A lone tryptophan, the only one in the chain, lies among the helices that form this binding site on farnesyl pyrophosphate synthase from Heliothinae moths.

The target sequence is: METLDIVFGKTPIYTDLLRYFNEALYRATLGEHLDCSTAYSKEKDNIHMLHMDHVNAIAINKFAYYTFKLPIFVALLLVKNGKEKASEELINVCMNFGRLAQYQDDYLDAYGNEIVTGKNGRDIQEGKCSWVAATALQHCNDAQRSIFKEYYGNNNPAHVKRIKRLYDELCLPQLFEACERTVYDDIVQQIQDVEHDGVRQFLLEVLNITYKRAN

The binder is a nanobody (VHH) with the starting sequence: QVQLQESGGGLVQAGGSLRLSCAASGSLSRHSLFGWYRQAPGKEREFVATIIGKPSINYADSVKGRFTISRDNAKNTVYLQMNSLKPEDTAVYYCAVIEFTLSTDVGFYDYWGQGTQVTVSS

Modelled complex:
């Protein structure tokens, strides 16, 4: 924040810049808290926390504000010289970019090839409230839910393997494909409601780069 | 709001064929996932085949090369052609439709048929 004051402290856009950076910090902090507090373990017996409303709250707070809203709104503020305010339509697009990107990251944590992603996934061991876990639980029958409760959220390699097998039995890759296609189409439609043609084209480019990450 | 009507189950000899149909009523998005699932007595429910338009089709390993899923969008109907049936294919077969959404706090709505019995005698 001191750097913002030094560079922009006397400009008409300084208050808006400060507000956007502080918002992103606040939201990221809230998102980290939600991510930790919703994590499942058998000892906590908190399977009900692995639900899509929590997945979406984490995605929006932890990721969407920092990764999409902040850079896009700062760029618009600088280009427009502080004369245009954020629209609800543009905010919604940014939030849904964050949701799409988080769903992709969650899917790749479970299904990604380490060579391609550069990471070994640990969401299963950590009991994360991920898109994959919440979707699996919503799609399960009672017997499959009992398997999930027993094996999710611990480091035992046999338990991790059993969860991955359950994901395959539930056709999670196909569920992700349908989800990703639906979210893409919905975001395309939402972008059409954004007022400025140049901004719409830029948002479509961001969307297509984001969509191609998992395709 | 979406209702599913399955048909085409029955008794067939090993090596025989059956064709299951699942007609959906109501409005579905173009990215709806249609799926066939099955549950044998004393076993977990498992996926058999899924279709998300064309050519996004997937099969369980146990049925690849023997089963074919297809969709008639004009009739809003999904088919499962089951060839070279084996006694281990005996199960109740369920049709399901999965609709993803951005507009709610839920991730998707699912709709299930009541199931149709397929029995393969040896």
């Amino acid at each position: 924040m001191e750097t913002l004051d030094i560079v922009f402290g006397k400009t008409p856009i300084y208050t808006d810049l400060l507000r956007y950076f502080n918002e992103a910090l606040y939201r990221a902090t809230l998102g980290e808290h939600l991510d930790c507090s919703t994590a499942y373990s058998k000892e906590k017996d908190n399977i009900h926390m692995l639900h899509m409303d929590h997945v979406n709250a984490i995605a929006i707070n932890k990721f969407a504000y920092y990764t999409f809203k902040l850079p896009i709104f700062v760029a618009l503020l600088l280009v427009k010289n502080g004369k245009e305010k954020a629209s609800e339509e543009l905010i919604n697009v940014c939030m849904n970019f964050g949701r799409l990107a988080q769903y992709q990251d969650d899917y790749l944590d479970a299904y990604g090839n380490e060579i391609v992603t550069g990471k070994n996934g640990r969401d299963i061991q950590e009991g994360k409230c991920s898109w994959v876990a919440a979707t699996a639980l919503q799609h399960c029958n009672d017997a499959q839910r009992s398997i999930f409760k027993e094996y999710y959220g611990n480091n035992n390699p046999a338990h991790v393997k059993r969860i991955k097998r359950l994901y395959d039995e539930l056709c999670l890759p196909q569920l992700f494909e349908a989800c990703e296609r639906t979210v893409y189409d919905d975001i395309v439609q939402q972008i059409q409601d954004v007022e400025h043609d140049g901004v719409r084209q830029f948002l479509l480019e961001v969307l297509n780069i984001t969509y191609k990450r998992a395709n | 709001q979406v209702q599913l009507q399955e048909s085409g189950g029955g008794l067939v000899q090993a090596g025989g064929s059956l064709r299951l149909s699942c007609a959906a009523s109501g409005s579905l998005s173009r990215h709806s996932l249609f799926g066939w699932y099955r549950q044998a007595p004393g076993k977990e429910r498992e996926f058999v085949a899924t279709i998300i338009g064309k050519p996004s089709i997937n099969y369980a390993d146990s049925v690849k090369g023997r089963f074919t899923i297809s969709r008639d969008n004009a009739k809003n109907t999904v088919y499962l052609q089951m060839n070279s049936l084996k006694p281990e294919d005996t199960a109740v077969y369920y049709c399901a439709v999965i609709e993803f959404t951005l507009s709610t706090d839920v991730g998707f709505y699912d709709y299930w048929g009541q199931g149709t019995q397929v029995t393969v005698s040896s």

Numbering is sequential along each chain and follows no antibody scheme. Nothing here is measured in a laboratory: structures and effects alike are computed predictions. Each candidate is compared with the parent sequence, the best design up to that point.

## Candidate 1: S56N

When S56N is introduced into the parent sequence, predicted binding is greatly weakened. In CDR2, Ser56 hydrogen-bonds to the target's Glu177, and asparagine keeps that bond while adding packing. The local contacts do not explain the decline, although lost framework contacts with target Cys171 and His139 suggest a shifted pose. Serine stays.

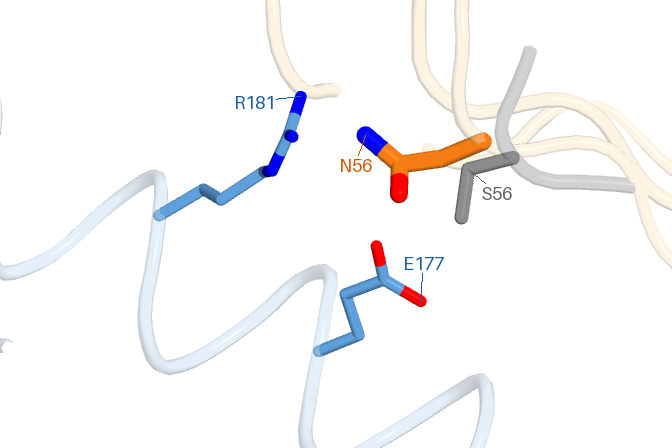
S56N beside target Glu177 and Arg181, with the old side chain gray, the new one orange and target residues blue. The close-ups each come from a single predicted structure, whose polar contacts are dashed; a bond that most other predictions lack is treated as absent in the text.

## Candidate 2: F108W

Introducing F108W yields an improvement in predicted binding. In CDR3, Phe108 rests against target Thr135, Gln138 and His139. The larger indole keeps these contacts, reaches Trp131, Leu175 and Cys179, and hydrogen-bonds to Thr135. Fuller occupation of this partly hydrophobic pocket probably outweighs the contacts lost by the binder's Tyr37. F108W is carried forward.

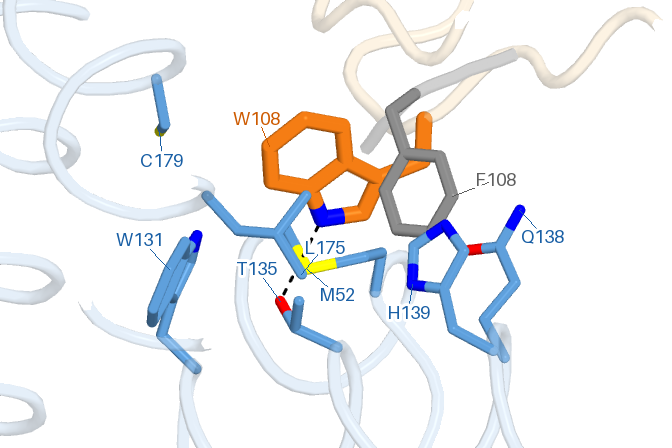
F108W among target residues including Trp131, Thr135, Leu175 and Cys179.

## Candidate 3: L102F

With L102F, the modelled association with the target seems to hold. Leu102 of CDR3 lies against target Asn96, Val183 and Asp186, and phenylalanine adds Arg99, Tyr103 and Ile187. The wider contact brings no clear benefit, suggesting that leucine is already large enough, and the parent sequence is kept.

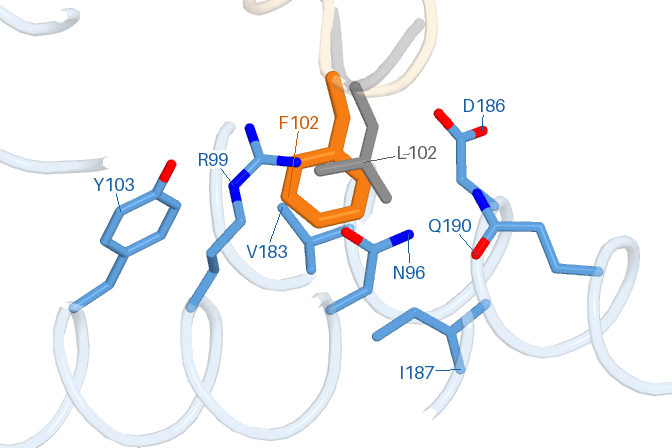
L102F near target Asn96, Arg99, Tyr103, Val183, Asp186 and Ile187.

## Candidate 4: H31W/I52S/W108N/D110N

When H31W/I52S/W108N/D110N is introduced, binding is predicted to be far weaker, and the set is discarded. The binder cannot be placed reliably, so its new contacts are unknown. In the parent sequence, His31 and Asp110 hydrogen-bond to target Asp185 and His139 respectively, while Ile52 and Trp108 supply nonpolar packing. Making the latter pair small and polar is plausibly costly, but no cause is isolated.

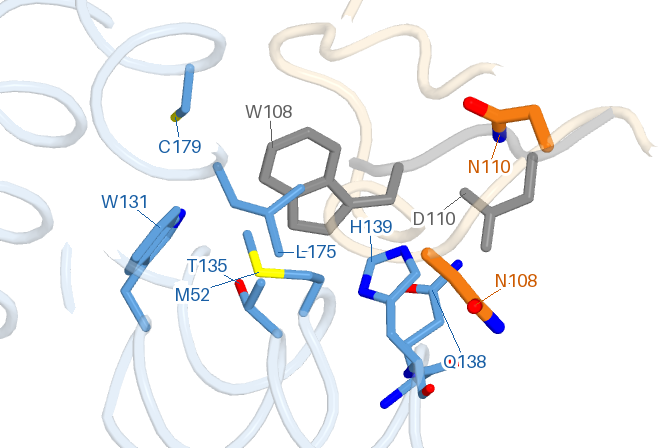
W108N and D110N, laid onto the earlier pose, near target Trp131, Thr135, Gln138 and His139.

## Candidate 5: I52V/G107L/W108I

Introducing I52V/G107L/W108I produces a steep decline in computed binding. The binder's Val52 no longer reaches target Glu177, and Leu107 finds no stable partner where glycine grazed target Met52. Ile108 retains target Thr135 and Gln138 but gives up Trp131, His139, Leu175 and Cys179, so hydrophobicity without reach may be insufficient. None of the substitutions is kept.

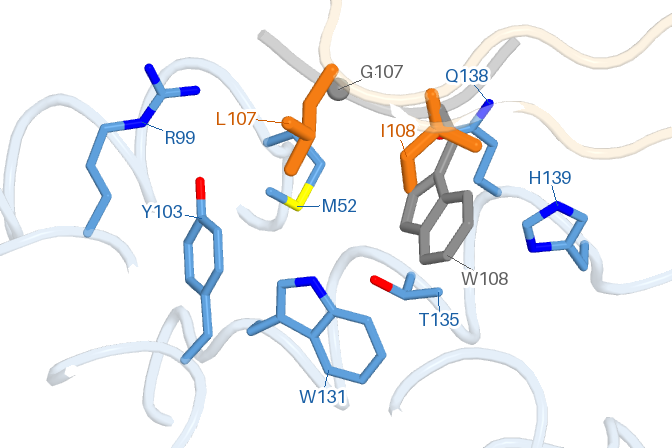
W108I and G107L near target Met52, Trp131, Thr135, Gln138 and His139.

## Candidate 6: H31N/D105P/D110H

With H31N/D105P/D110H, the predicted association improves. Asn31 in CDR1 preserves histidine's contact with target Arg181 and its hydrogen bond to Asp185. In CDR3, Pro105 only brushes target Asp53 but may stiffen the loop, while His110 keeps aspartate's hydrogen bond to target His139 and adds packing there and against Gln138. The credit cannot be divided, and all three enter the parent sequence.

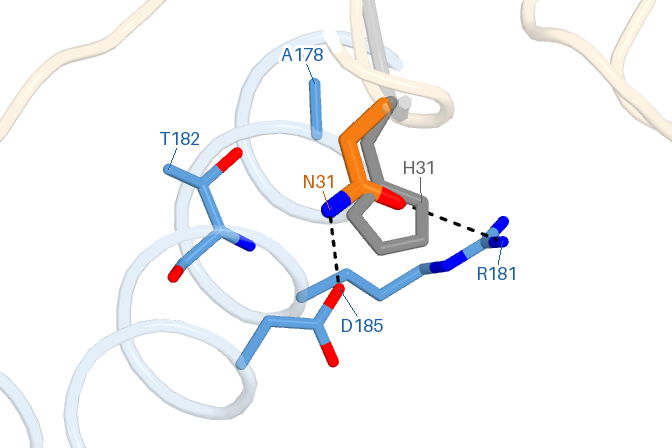
H31N beside target Ala178, Arg181, Thr182 and Asp185.

## Candidate 7: N31D/L33I/I52A/W108F

When N31D/L33I/I52A/W108F is introduced, modelled binding is sharply weakened. The binder's Asp31 forms a salt bridge with target Arg181 but sits near the like charge of Asp185. Ile33 gains target Ala178, whereas Ala52 loses both it and Glu177. Phe108 forfeits target Cys179 and the Thr135 hydrogen bond, reversing an earlier gain. Several costs probably combine, and the set is dropped.

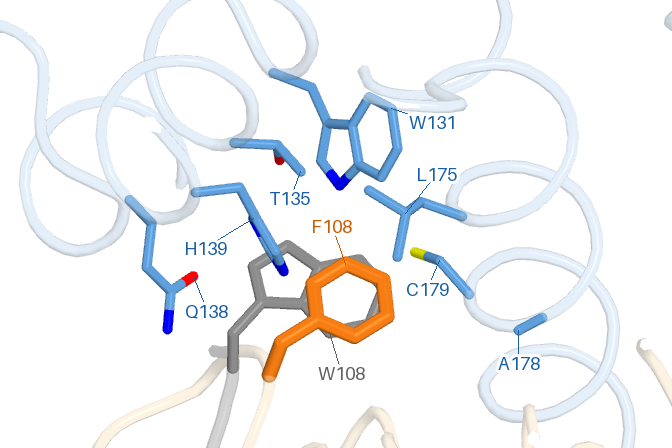
W108F among target Trp131, Thr135, His139, Leu175 and Cys179.

## Candidate 8: V106E

Introducing V106E gives no appreciable shift in predicted binding. Val106 of CDR3 touches target Asn56 and Arg99 and bonds to Asn56 through its backbone. The Glu106 backbone bonds instead to target Gln138, which loses its bond to the binder's Trp108, while binder residues 102 and 105 gain backbone bonds. The loop appears to trade comparable interactions, and valine is retained.

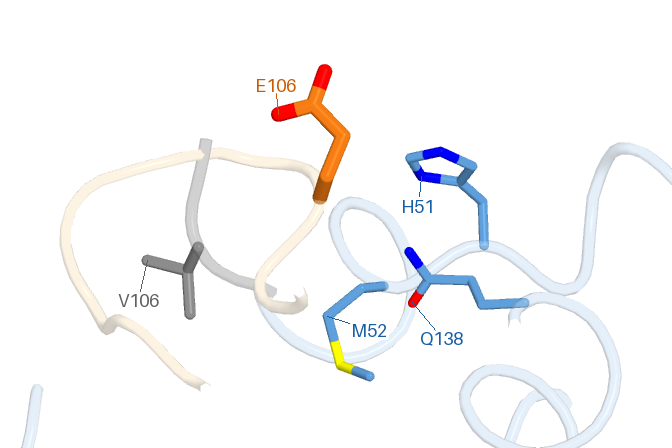
V106E, with the old binder laid onto the new pose, near target His51, Met52 and Gln138.

## Candidate 9: R30N/T50P/I51F/F100L

With R30N/T50P/I51F/F100L, the computed association deteriorates severely. Asn30 loses arginine's salt bridge to target Asp185, and Pro50 loses threonine's hydrogen bond to target Gln174 and may distort the start of CDR2. In CDR3, Leu100 keeps target Cys179 but not Met52, Tyr103 or Val183. A new contact between Phe51 and target Cys171 apparently cannot compensate, and the parent sequence stands.

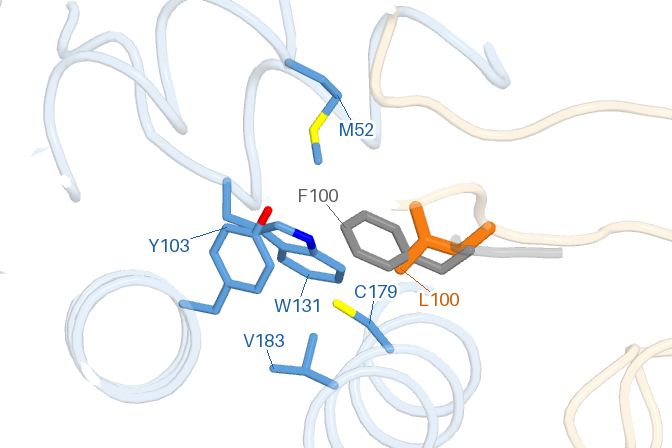
F100L near target Met52, Tyr103, Trp131, Cys179 and Val183.

## Candidate 10: W108S

When W108S is introduced, expected binding is much weaker. Serine hydrogen-bonds to target Gln138 and His139, but all the packing of the indole disappears. As the only substitution, it indicates that polar bonds from a small residue cannot replace a side chain extending to target Trp131, Leu175 and Cys179. Tryptophan stays.

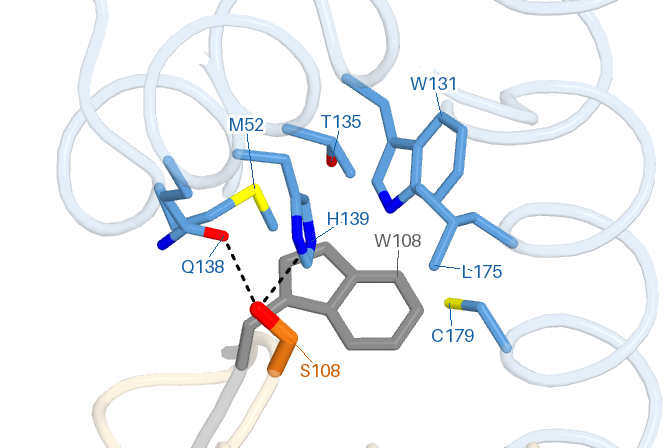
W108S among target Trp131, Gln138, His139, Leu175 and Cys179.

## Candidate 11: G53D

Introducing G53D leaves predicted binding about where it was. Gly53 of CDR2 has no persistent partner, and aspartate brings a backbone hydrogen bond to target Arg181. Its carboxylate forms no salt bridge, which may be why the substitution matters little. It is not adopted.

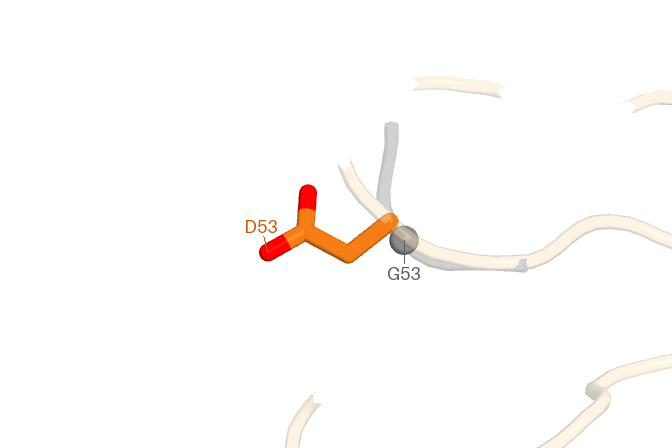
G53D, with no target residue close enough to be drawn.

## Candidate 12: I52L/I98F/F100Y/V106E

With I52L/I98F/F100Y/V106E, the modelled association improves. In CDR3, Phe98 settles against target His139 and Leu175, which isoleucine only skimmed. Tyr100 preserves phenylalanine's packing and adds a hydrogen bond to target Tyr103. Leu52 keeps target Glu177 and Ala178 but releases Gln174, and the Glu106 backbone again bonds to target Gln138. Since V106E alone is neutral, the gain probably involves the other substitutions, though none is isolated. All four are carried forward.

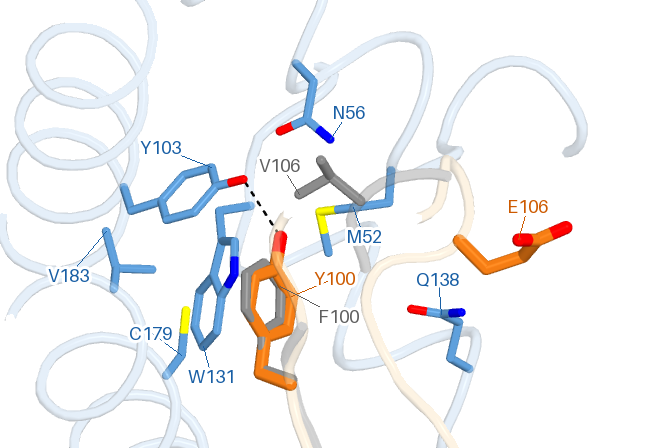
F100Y and V106E near target Met52, Asn56, Tyr103, Gln138, Cys179 and Val183.

## Candidate 13: N31Y/T50W/P105G

When N31Y/T50W/P105G is introduced, predicted binding is weakened. Tyr31 still hydrogen-bonds to target Asp185, but Trp50 exchanges threonine's bond to target Gln174 for contact with Cys171. Gly105 keeps the backbone bond to target Asp53 without proline's packing. These losses, or a more flexible loop, could account for the decline, and the set is rejected.

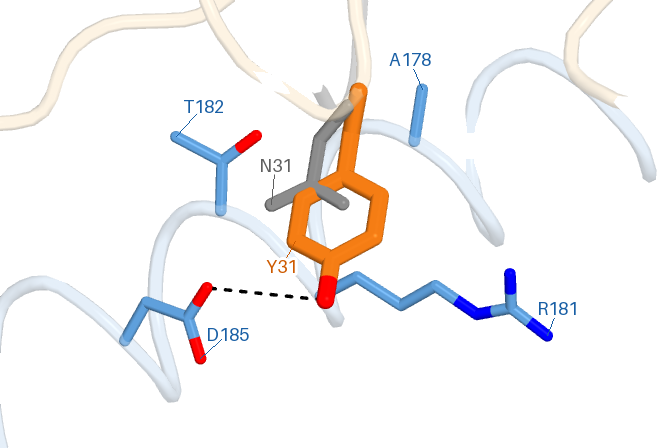
N31Y beside target Ala178, Arg181, Thr182 and Asp185.

## Candidate 14: W108Y

Introducing W108Y brings a large decline in computed binding. Of the indole's target partners, tyrosine retains only Gln138, and the binder's Tyr100 also loses its hold on target Tyr103. Aromaticity alone is evidently not enough; the phenol's shape or hydroxyl may fit poorly and displace its neighbours. The parent sequence is unchanged.

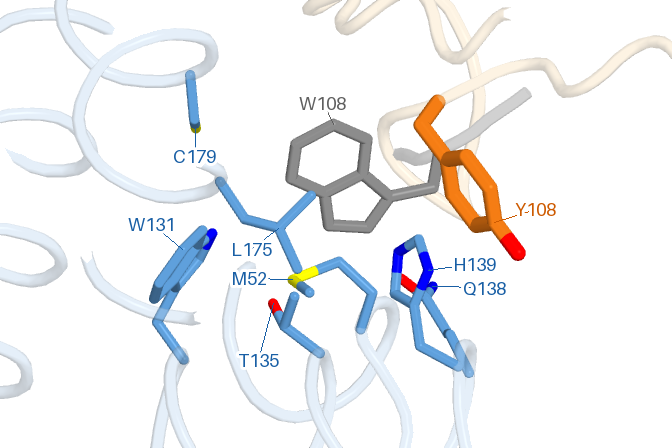
W108Y among target Trp131, Thr135, Gln138, His139 and Leu175.

## Candidate 15: L52Y/Y100T/G107D

With L52Y/Y100T/G107D, the predicted association deteriorates greatly, and the set is not kept. No dependable pose emerges, so explanations rest on the former contacts. Thr100 removes a ring spanning target Met52, Tyr103, Cys179 and Val183. Asp107 could place charge near that methionine, and the binder's Tyr52 may crowd target Glu177 and Ala178.

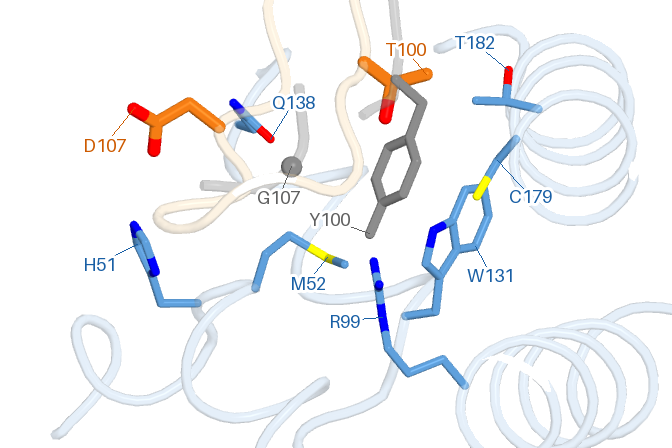
Y100T and G107D, laid onto the earlier pose, near target Met52, Arg99, Trp131 and Cys179.

## The resulting design

The best design overall is candidate 12, which carries H31N/I52L/I98F/F100Y/D105P/V106E/W108 as its pattern through position 108, the last from F108W, together with D110H. It is predicted to bind far better than the starting nanobody, through a confidently modelled interface.

Its sequence is: QVQLQESGGGLVQAGGSLRLSCAASGSLSRNSLFGWYRQAPGKEREFVATILGKPSINYADSVKGRFTISRDNAKNTVYLQMNSLKPEDTAVYYCAVFEYTLSTPEGWYHYWGQGTQVTVSS

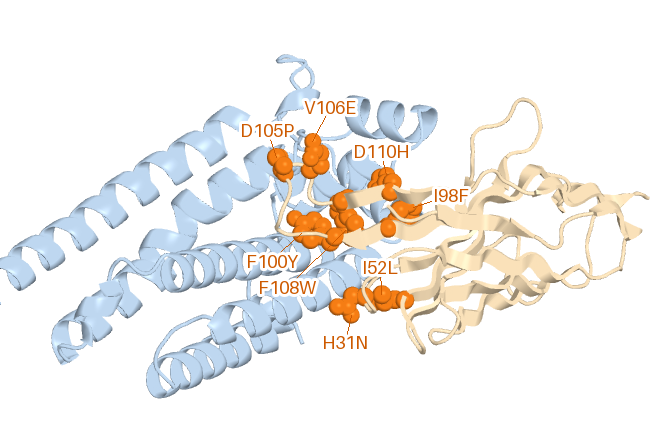
The whole final complex, with the target pale blue, the binder pale orange and side chains that differ from the start as orange spheres.

The predictions favor a CDR3 that lays aromatic side chains against the target's helices. The clearest preference is for tryptophan at binder position 108, reaching target Trp131, Leu175 and Cys179 while hydrogen-bonding to Thr135; phenylalanine, tyrosine and serine each fare worse in direct comparisons. Phe98, Tyr100, Pro105 and His110 are also favored, though only as members of combined substitutions. Position 102 accepts leucine or phenylalanine, and 106 valine or glutamate.

Around this core, the favored designs pair the binder's Arg30 and Asn31 with target Asp185, keep leucine or isoleucine at 52, and offer the small hydroxyl side chains of Thr50 and Ser56 to target Gln174 and Glu177. The predictions argue against replacing Trp108 or placing asparagine at 56 and, less certainly, against shrinking residues 52 and 100, putting proline or tryptophan at 50, or giving up Gly107.